Client: An asparagine sits between a lysine and a cysteine in a loop of my target, a RanBP2-type domain-containing protein from Fusarium. What would suit that patch?

The target sequence: MTNEPTTTVRSDHTMWQCNQDTGLGQRCGEINEMSDYFCKNCGSKRSANASAISSDSSTVGTLVKVDNDGTEHWQYSDPAPFA

The starting binder, a nanobody: QVQLVESGGRLVQTGGSLRLSCAASGDTFSLVMMGWFRQAPGKEREFVAAIGRRGGRTYYADSVAGRFTISRDNAKNTVALQMNSLKPEDTAIYYCAAAERIGPEEAYKYWGQGTQVTVSS

Backbone model:
Amino acid sequence: MTNEPTTTVRSDHTMWQCNQDTGLGQRCGEINEMSDYFCKNCGSKRSANASAISSDSSTVGTLVKVDNDGTEHWQYSDPAPFA
Amino acid sequence: QVQLVESGGRLVQTGGSLRLSCAASGDTFSLVMMGWFRQAPGKEREFVAAIGRRGGRTYYADSVAGRFTISRDNAKNTVALQMNSLKPEDTAIYYCAAAERIGPEEAYKYWGQGTQVTVSS
């Protein structure tokens, strides 16, 4: 059973990957700081299907929904790593 | 407004190399993508390579991957295409293009005049 989406950003979730379609056979792919709501490569606002990237550069989840008020719902695919 | 100027197209032998350059001028702050497209006579224009202006991510058509390298010089607002191991099927007019958003060829609003590359067998 997958984890329920959450509006609480995990502490190790420091970056996000833009997955906007380039229309050229590839996705954007840029890695951005969580403090940046717009992709530094393509300028797209962070939206559903963006990947959650942990401080160790691993993919840990997906942005599954952004509410009309801008609230982001993240679904994490694994538990936070142990020390 | 953005103006793009290509240079470097010429005749080369099969197996040869060539470097194309594209200089962007004008109001370039809104540009997020720059790249190269090409059109051979009687064929549709096709994507060759693109690079993100800030993040620097590169994108290549399958037909040129491993042979062509796109690069940029943000200080000079230039993009270059290094073409190695050239084949006769690379013969085309090469266009520099730029876009204010990520997207397909239709998102590229600004286009250079084109530069002819001819690869002889």

Consultant: That is target N41, counting sequentially along each chain, with no antibody numbering scheme. Every structure and outcome here is computed rather than measured. The starting design has no reliable placement on the target.

Client: Could G103->R give the binder a tighter hold on the target?

Consultant: No, a looser hold is predicted. This puts a long, positive side chain in CDR3. Neither version settles into a dependable pose, so contacts cannot explain the decline.

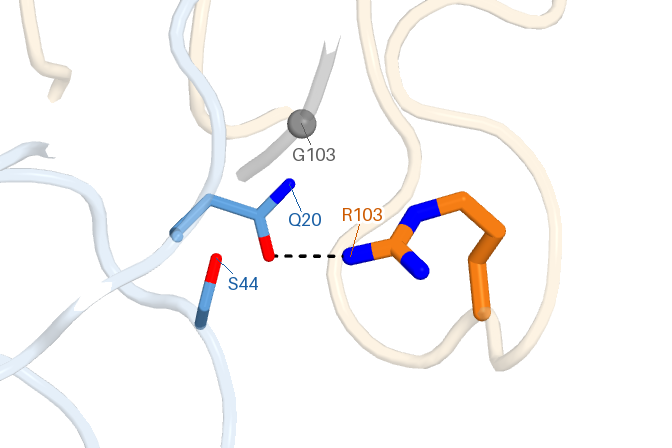
G103->R near target Q20 and S44, with the old binder laid onto the new pose; old side chains are gray, new ones orange and target residues blue. Throughout, dashed lines are the polar contacts of just the one model drawn; the text follows the consensus of the predictions, so the two can differ.

Client: If we introduced G103->Y instead, should we expect the binder to improve?

Consultant: No, expect a decline. The pose stays uncertain with an aromatic ring too. Perhaps this loop needs glycine's small size or flexibility. The start remains the running best.

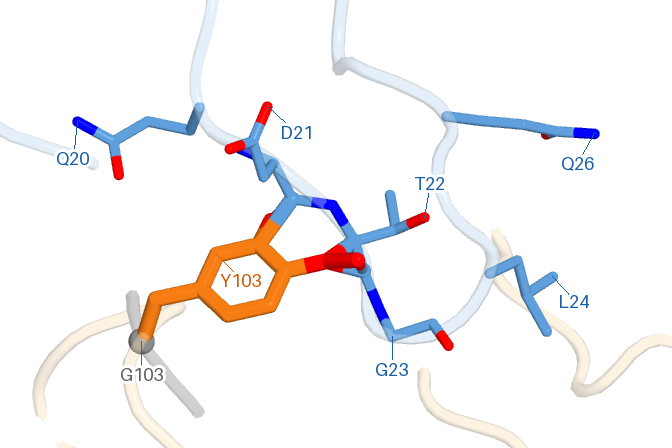
G103->Y near target Q20 through L24 and Q26, with the old binder laid onto the new pose.

Client: Does R53->L + G55->R help or hurt?

Consultant: It helps greatly in the prediction, and a well-defined complex appears. In CDR2, the new R55 lies against target E30, K40 and N41, forming a salt bridge with E30 despite the nearby positive charge of K40. L53 makes no consistent contact. The salt bridge is a plausible cause, but the mutations arrive together, so neither gets sole credit. Both carry forward in the running best.

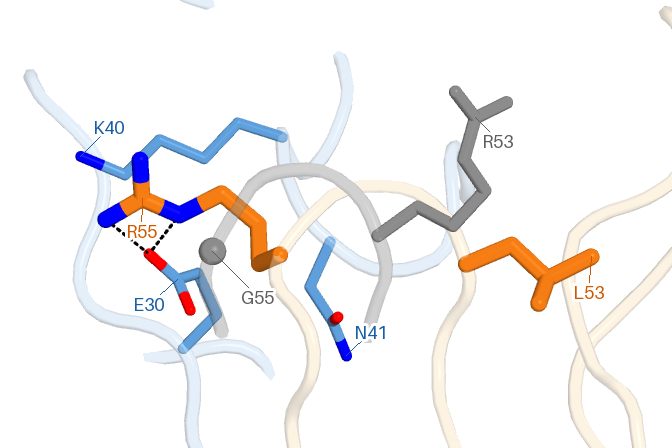
R53->L + G55->R with target E30, K40 and N41.

Client: Say we engineered I102->L + P104->S into that binder. Gain, loss, or no real change?

Consultant: A large predicted loss. In CDR3, I102 nestles against target Q20, T22, C28 and C42, while P104 grazes T22 and G23. The variant has no reliable pose. Leucine branches differently and serine frees the backbone, so either could disturb the fit.

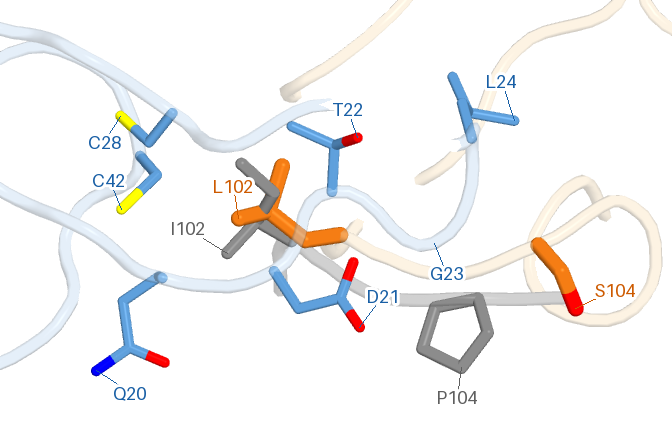
I102->L + P104->S with target Q20 through L24, C28 and C42.

Client: Tell me if G52->P compromises binding.

Consultant: Yes, predicted binding is badly compromised. G52 in CDR2 just reaches target N41, and with proline the placement becomes uncertain. Its ring restricts the backbone and may distort the loop carrying R55.

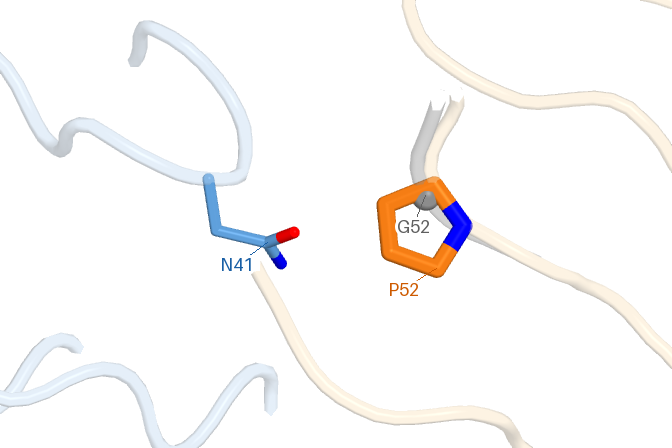
G52->P beside target N41, with the variant laid onto the earlier design's pose.

Client: Could G56->K + T58->S tighten the hold?

Consultant: No, expect a far looser hold. These CDR2 residues only brush the target, G56 at N41 and T58 at Q26, yet the variant loses its defined pose. Such light contacts explain little; an altered loop shape is one possibility.

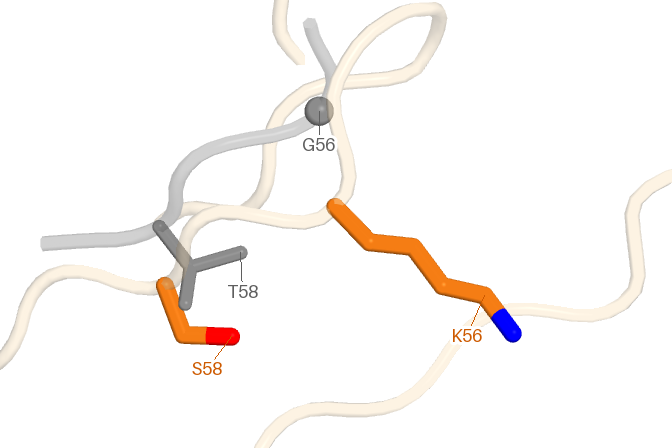
G56->K + T58->S, with no target residue close enough to draw.

Client: Should we expect an improvement from E100->R?

Consultant: No, expect no meaningful change. This CDR3 position has no lasting target contact with either charge, which may be why it tolerates the reversal. The running best keeps E100.

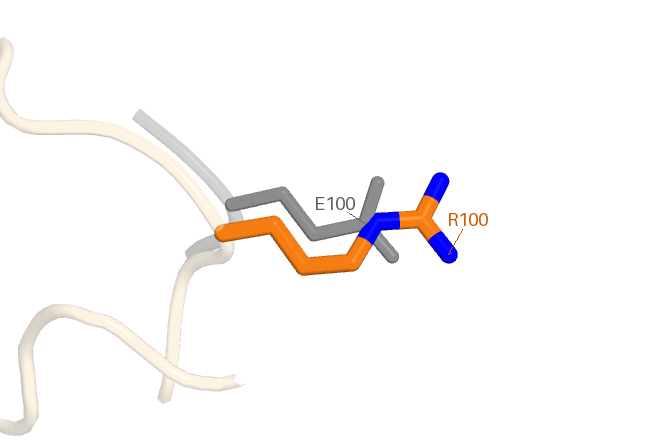
E100->R, with no target residue close enough to draw.

Client: Does Y59->N help or hurt?

Consultant: It hurts predicted binding severely. Y59 in CDR2 rests against target T22, Q26 and C28, and hydrogen bonds to both N41 and the C28 backbone. With asparagine, no convincing pose remains. It can form hydrogen bonds, but probably lacks the reach and broad surface of tyrosine.

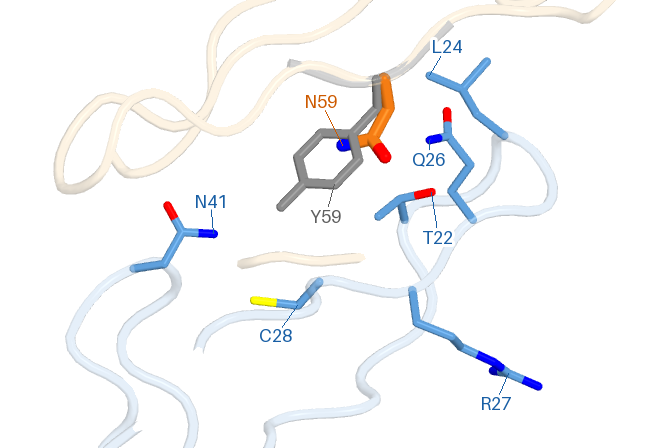
Y59->N laid onto the earlier design's pose, with target residues including T22, Q26, C28 and N41.

Client: Say we put in R54->K + I102->L. Gain, loss, or no real change?

Consultant: A large loss is predicted. R54 in CDR2 leans on target N41, and I102 fits against Q20, T22, C28 and C42. Although both mutations are conservative, the pose becomes unreliable. I102->L now appears in two poor variants, which casts suspicion on it without isolating it.

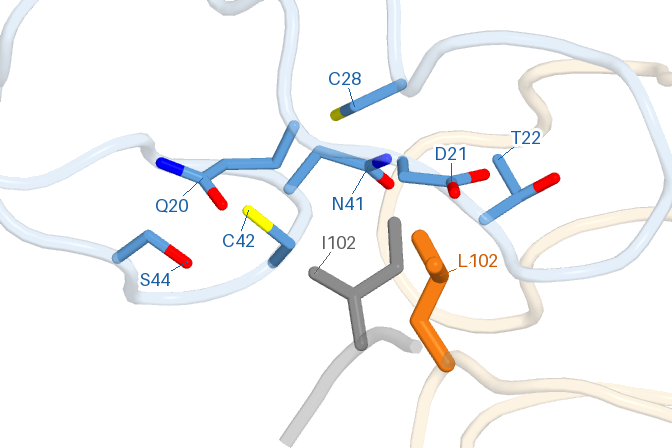
I102->L with target residues including Q20, T22, C28 and C42.

Client: Tell me if Y59->H compromises binding.

Consultant: Yes, severely, according to the prediction. The binder no longer has a clear placement. Histidine keeps an aromatic ring, but it is shorter and probably cannot reproduce tyrosine's hydrogen bonds to target C28 and N41.

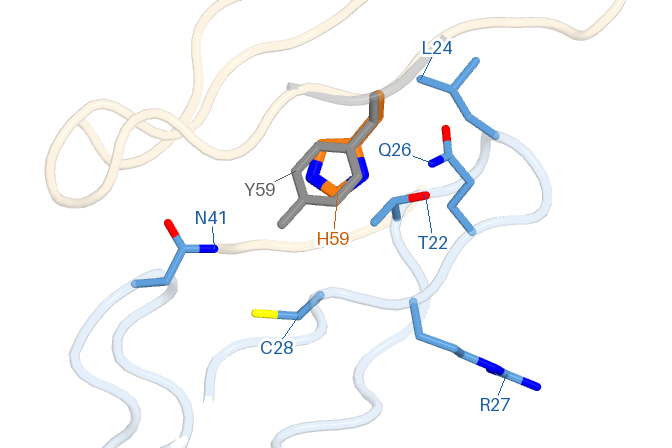
Y59->H laid onto the earlier design's pose, with target residues including T22, Q26, C28 and N41.

Client: Could G52->S give the binder a tighter hold?

Consultant: Yes, a tighter hold is predicted. Where glycine only skims target N41, serine makes a hydrogen bond to it. A small hydroxyl group seems a good partner for that asparagine. Binder R57 loses its packing on target G29 and its hydrogen bond to that backbone, but the trade appears worthwhile. S52 joins the running best.

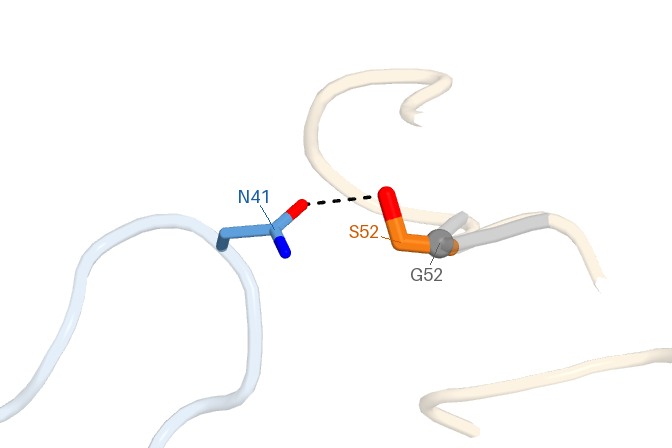
G52->S with target N41.

Client: If we introduced Y59->S, should we expect the binder to improve?

Consultant: No, expect a steep decline. No dependable pose survives. Serine retains a hydroxyl, but presumably holds it too far from target C28 and N41, and it has no ring to lay against T22 and Q26.

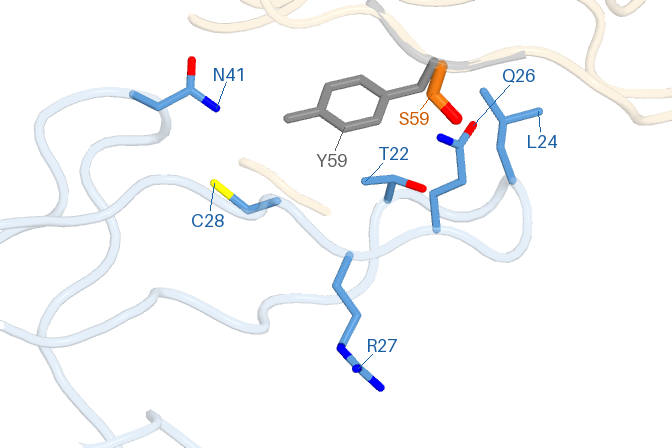
Y59->S laid onto the earlier design's pose, with target residues including T22, Q26, C28 and N41.

Client: Does T28->I in the binder help or hurt?

Consultant: Neither, by the prediction. This CDR1 position makes no regular contact with the target as threonine or isoleucine, so the added hydrophobic surface seems to go unused. T28 stays.

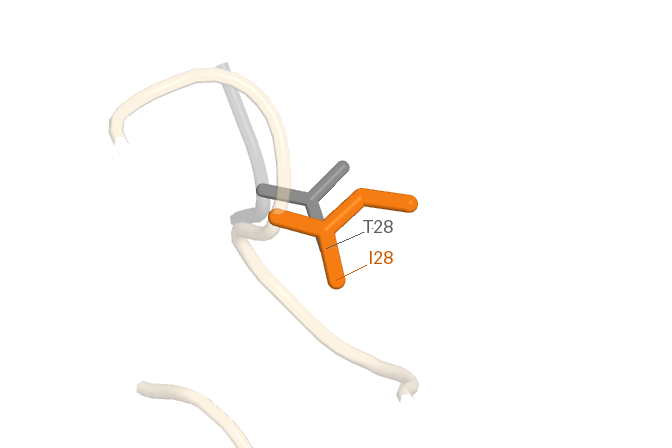
Binder T28->I, with no target residue close enough to draw.

Client: Say we engineered in V32->I + A99->G. Gain, loss, or no real change?

Consultant: No real change is expected. Position 32 in CDR1 sits against target C42 with either side chain, and position 99 in CDR3 has no stable contact before or after. The pair is not carried forward.

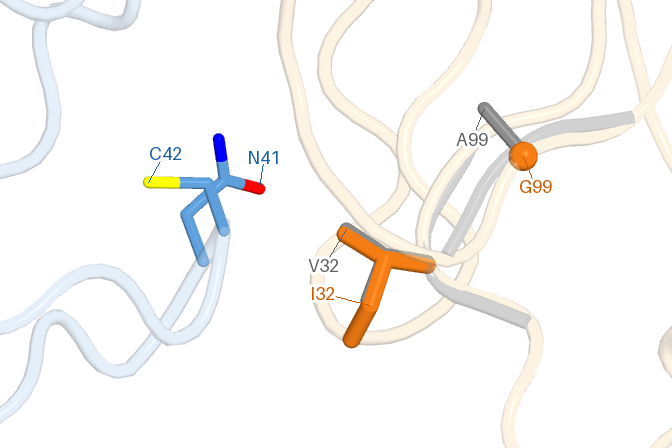
V32->I + A99->G with target N41 and C42.

Client: Tell me if K109->D compromises binding.

Consultant: Yes, predicted binding weakens. Neither residue at this CDR3 position holds a contact with the target, so the contacts do not explain it. An indirect effect on loop shape or overall charge is possible.

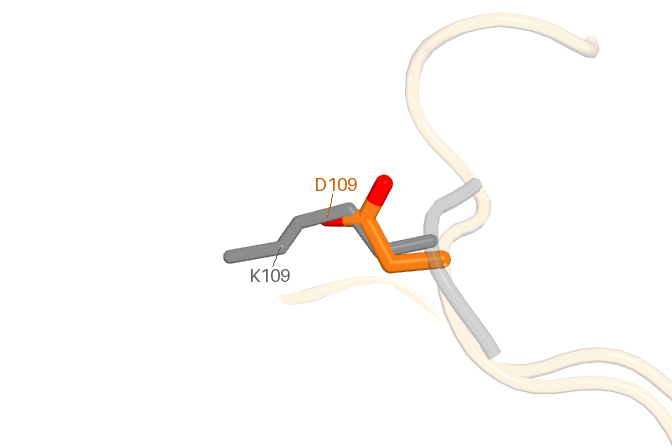
K109->D, with no target residue close enough to draw.

Client: Could G103->K give a tighter hold?

Consultant: No, the modelled hold is far looser. In the running best, G103 lightly touches target D21, T22 and G23; with lysine, the pose is uncertain. The nearby aspartate might seem to invite a positive charge, but arginine and tyrosine also do worse here in the starting design. All three suggest a need for glycine's compactness or backbone freedom.

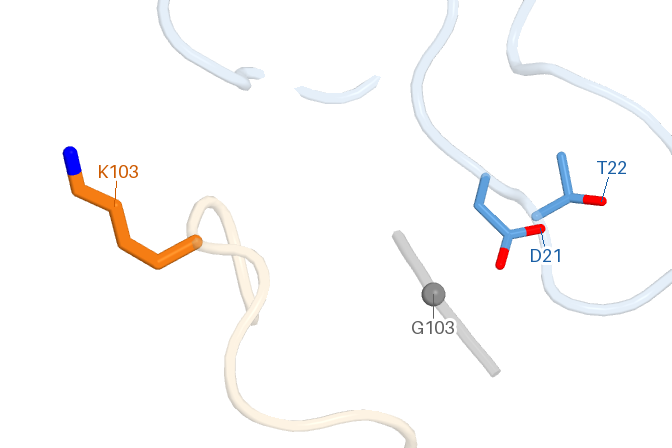
G103->K near target D21 and T22, with the variant laid onto the earlier design's pose.

Client: With S52->R + P104->T, should we expect improvement?

Consultant: No, expect a sharp decline. S52 hydrogen bonds to target N41 and P104 skims D21, T22 and G23, whereas the variant cannot be placed reliably. Arginine may crowd N41, or losing proline may loosen CDR3. The pair leaves those explanations entangled.

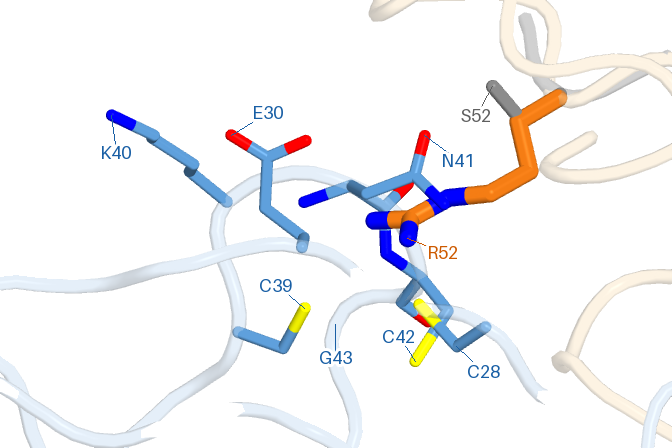
S52->R laid onto the earlier design's pose, with target C28, E30 and C39 through G43.

Client: Does R55->V help or hurt?

Consultant: It hurts greatly in the prediction. Valine still touches target K40 and N41 and removes the like-charge pairing with K40, but the E30 salt bridge is gone.

Other contacts shift too. Binder R54 trades packing on N41 for a hydrogen bond to its backbone, I102 reaches N41, and G103 gains a backbone-to-backbone hydrogen bond with T22. Binder V32 and F47 lose target C42 and G23, respectively. The new contacts apparently cannot compensate, and this single mutation supports an important role for R55.

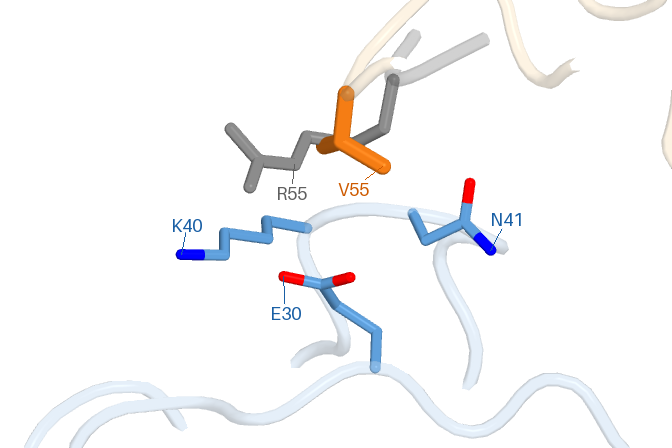
R55->V with target E30, K40 and N41.

Client: Say we engineered in R54->T + R55->Q. Gain, loss, or no real change?

Consultant: A large predicted loss. Both arginines contact target N41, and R55 also meets K40 and pairs with E30. Without them, no clear pose emerges. Neutral glutamine cannot form that salt bridge, which fits the valine result, though R54->T may contribute.

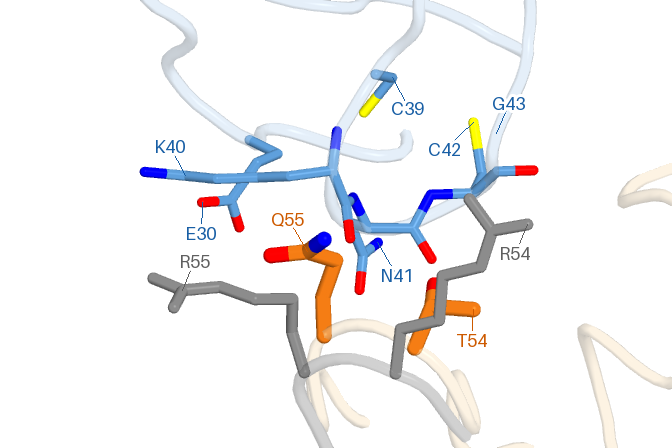
R54->T + R55->Q laid onto the earlier design's pose, with target E30 and C39 through G43.

Client: Which design comes out best overall?

Consultant: The one carrying G52->S + R53->L + G55->R. It is predicted to be far better than the start, with a confidently modelled interface.

Its sequence: QVQLVESGGRLVQTGGSLRLSCAASGDTFSLVMMGWFRQAPGKEREFVAAISLRRGRTYYADSVAGRFTISRDNAKNTVALQMNSLKPEDTAIYYCAAAERIGPEEAYKYWGQGTQVTVSS

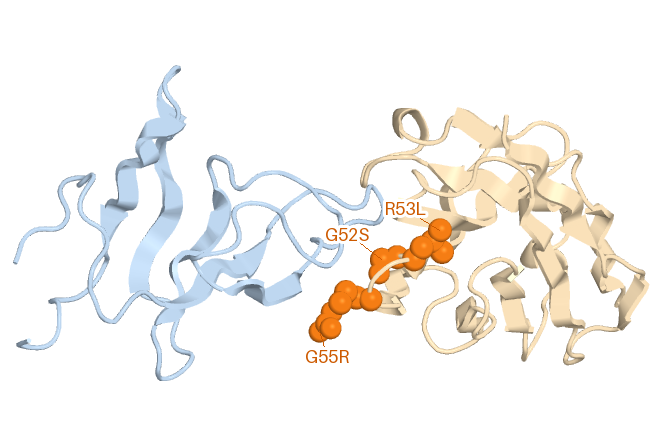
The whole final complex, with the target pale blue, the binder pale orange and the side chains that differ from the start as orange spheres.

Client: So what does this target want from a binder?

Consultant: The predictions favor a CDR2 that surrounds target N41. That means a small hydrogen-bonding serine at binder position 52, arginine at 55 to pair with target E30, and tyrosine at 59 to supply both a packing surface and hydrogen bonds to C28 and N41. Binder R54 and R57 also rest on N41, and R57 adds its own salt bridge to E30.

In CDR3, they favor keeping the hydrophobic I102 against target Q20, T22, C28 and C42, followed by G103 and P104, although the evidence for I102 and P104, as for R54, comes only from paired mutations. Binder V32 covers target C42, where isoleucine also seems acceptable. Framework F47 meets target G23 and L24, and the Y60 backbone hydrogen bonds to Q26; neither is varied here.

They argue against replacing Y59, removing the positive charge at 55, putting proline at 52, adding bulk at 103, or changing K109 to aspartate.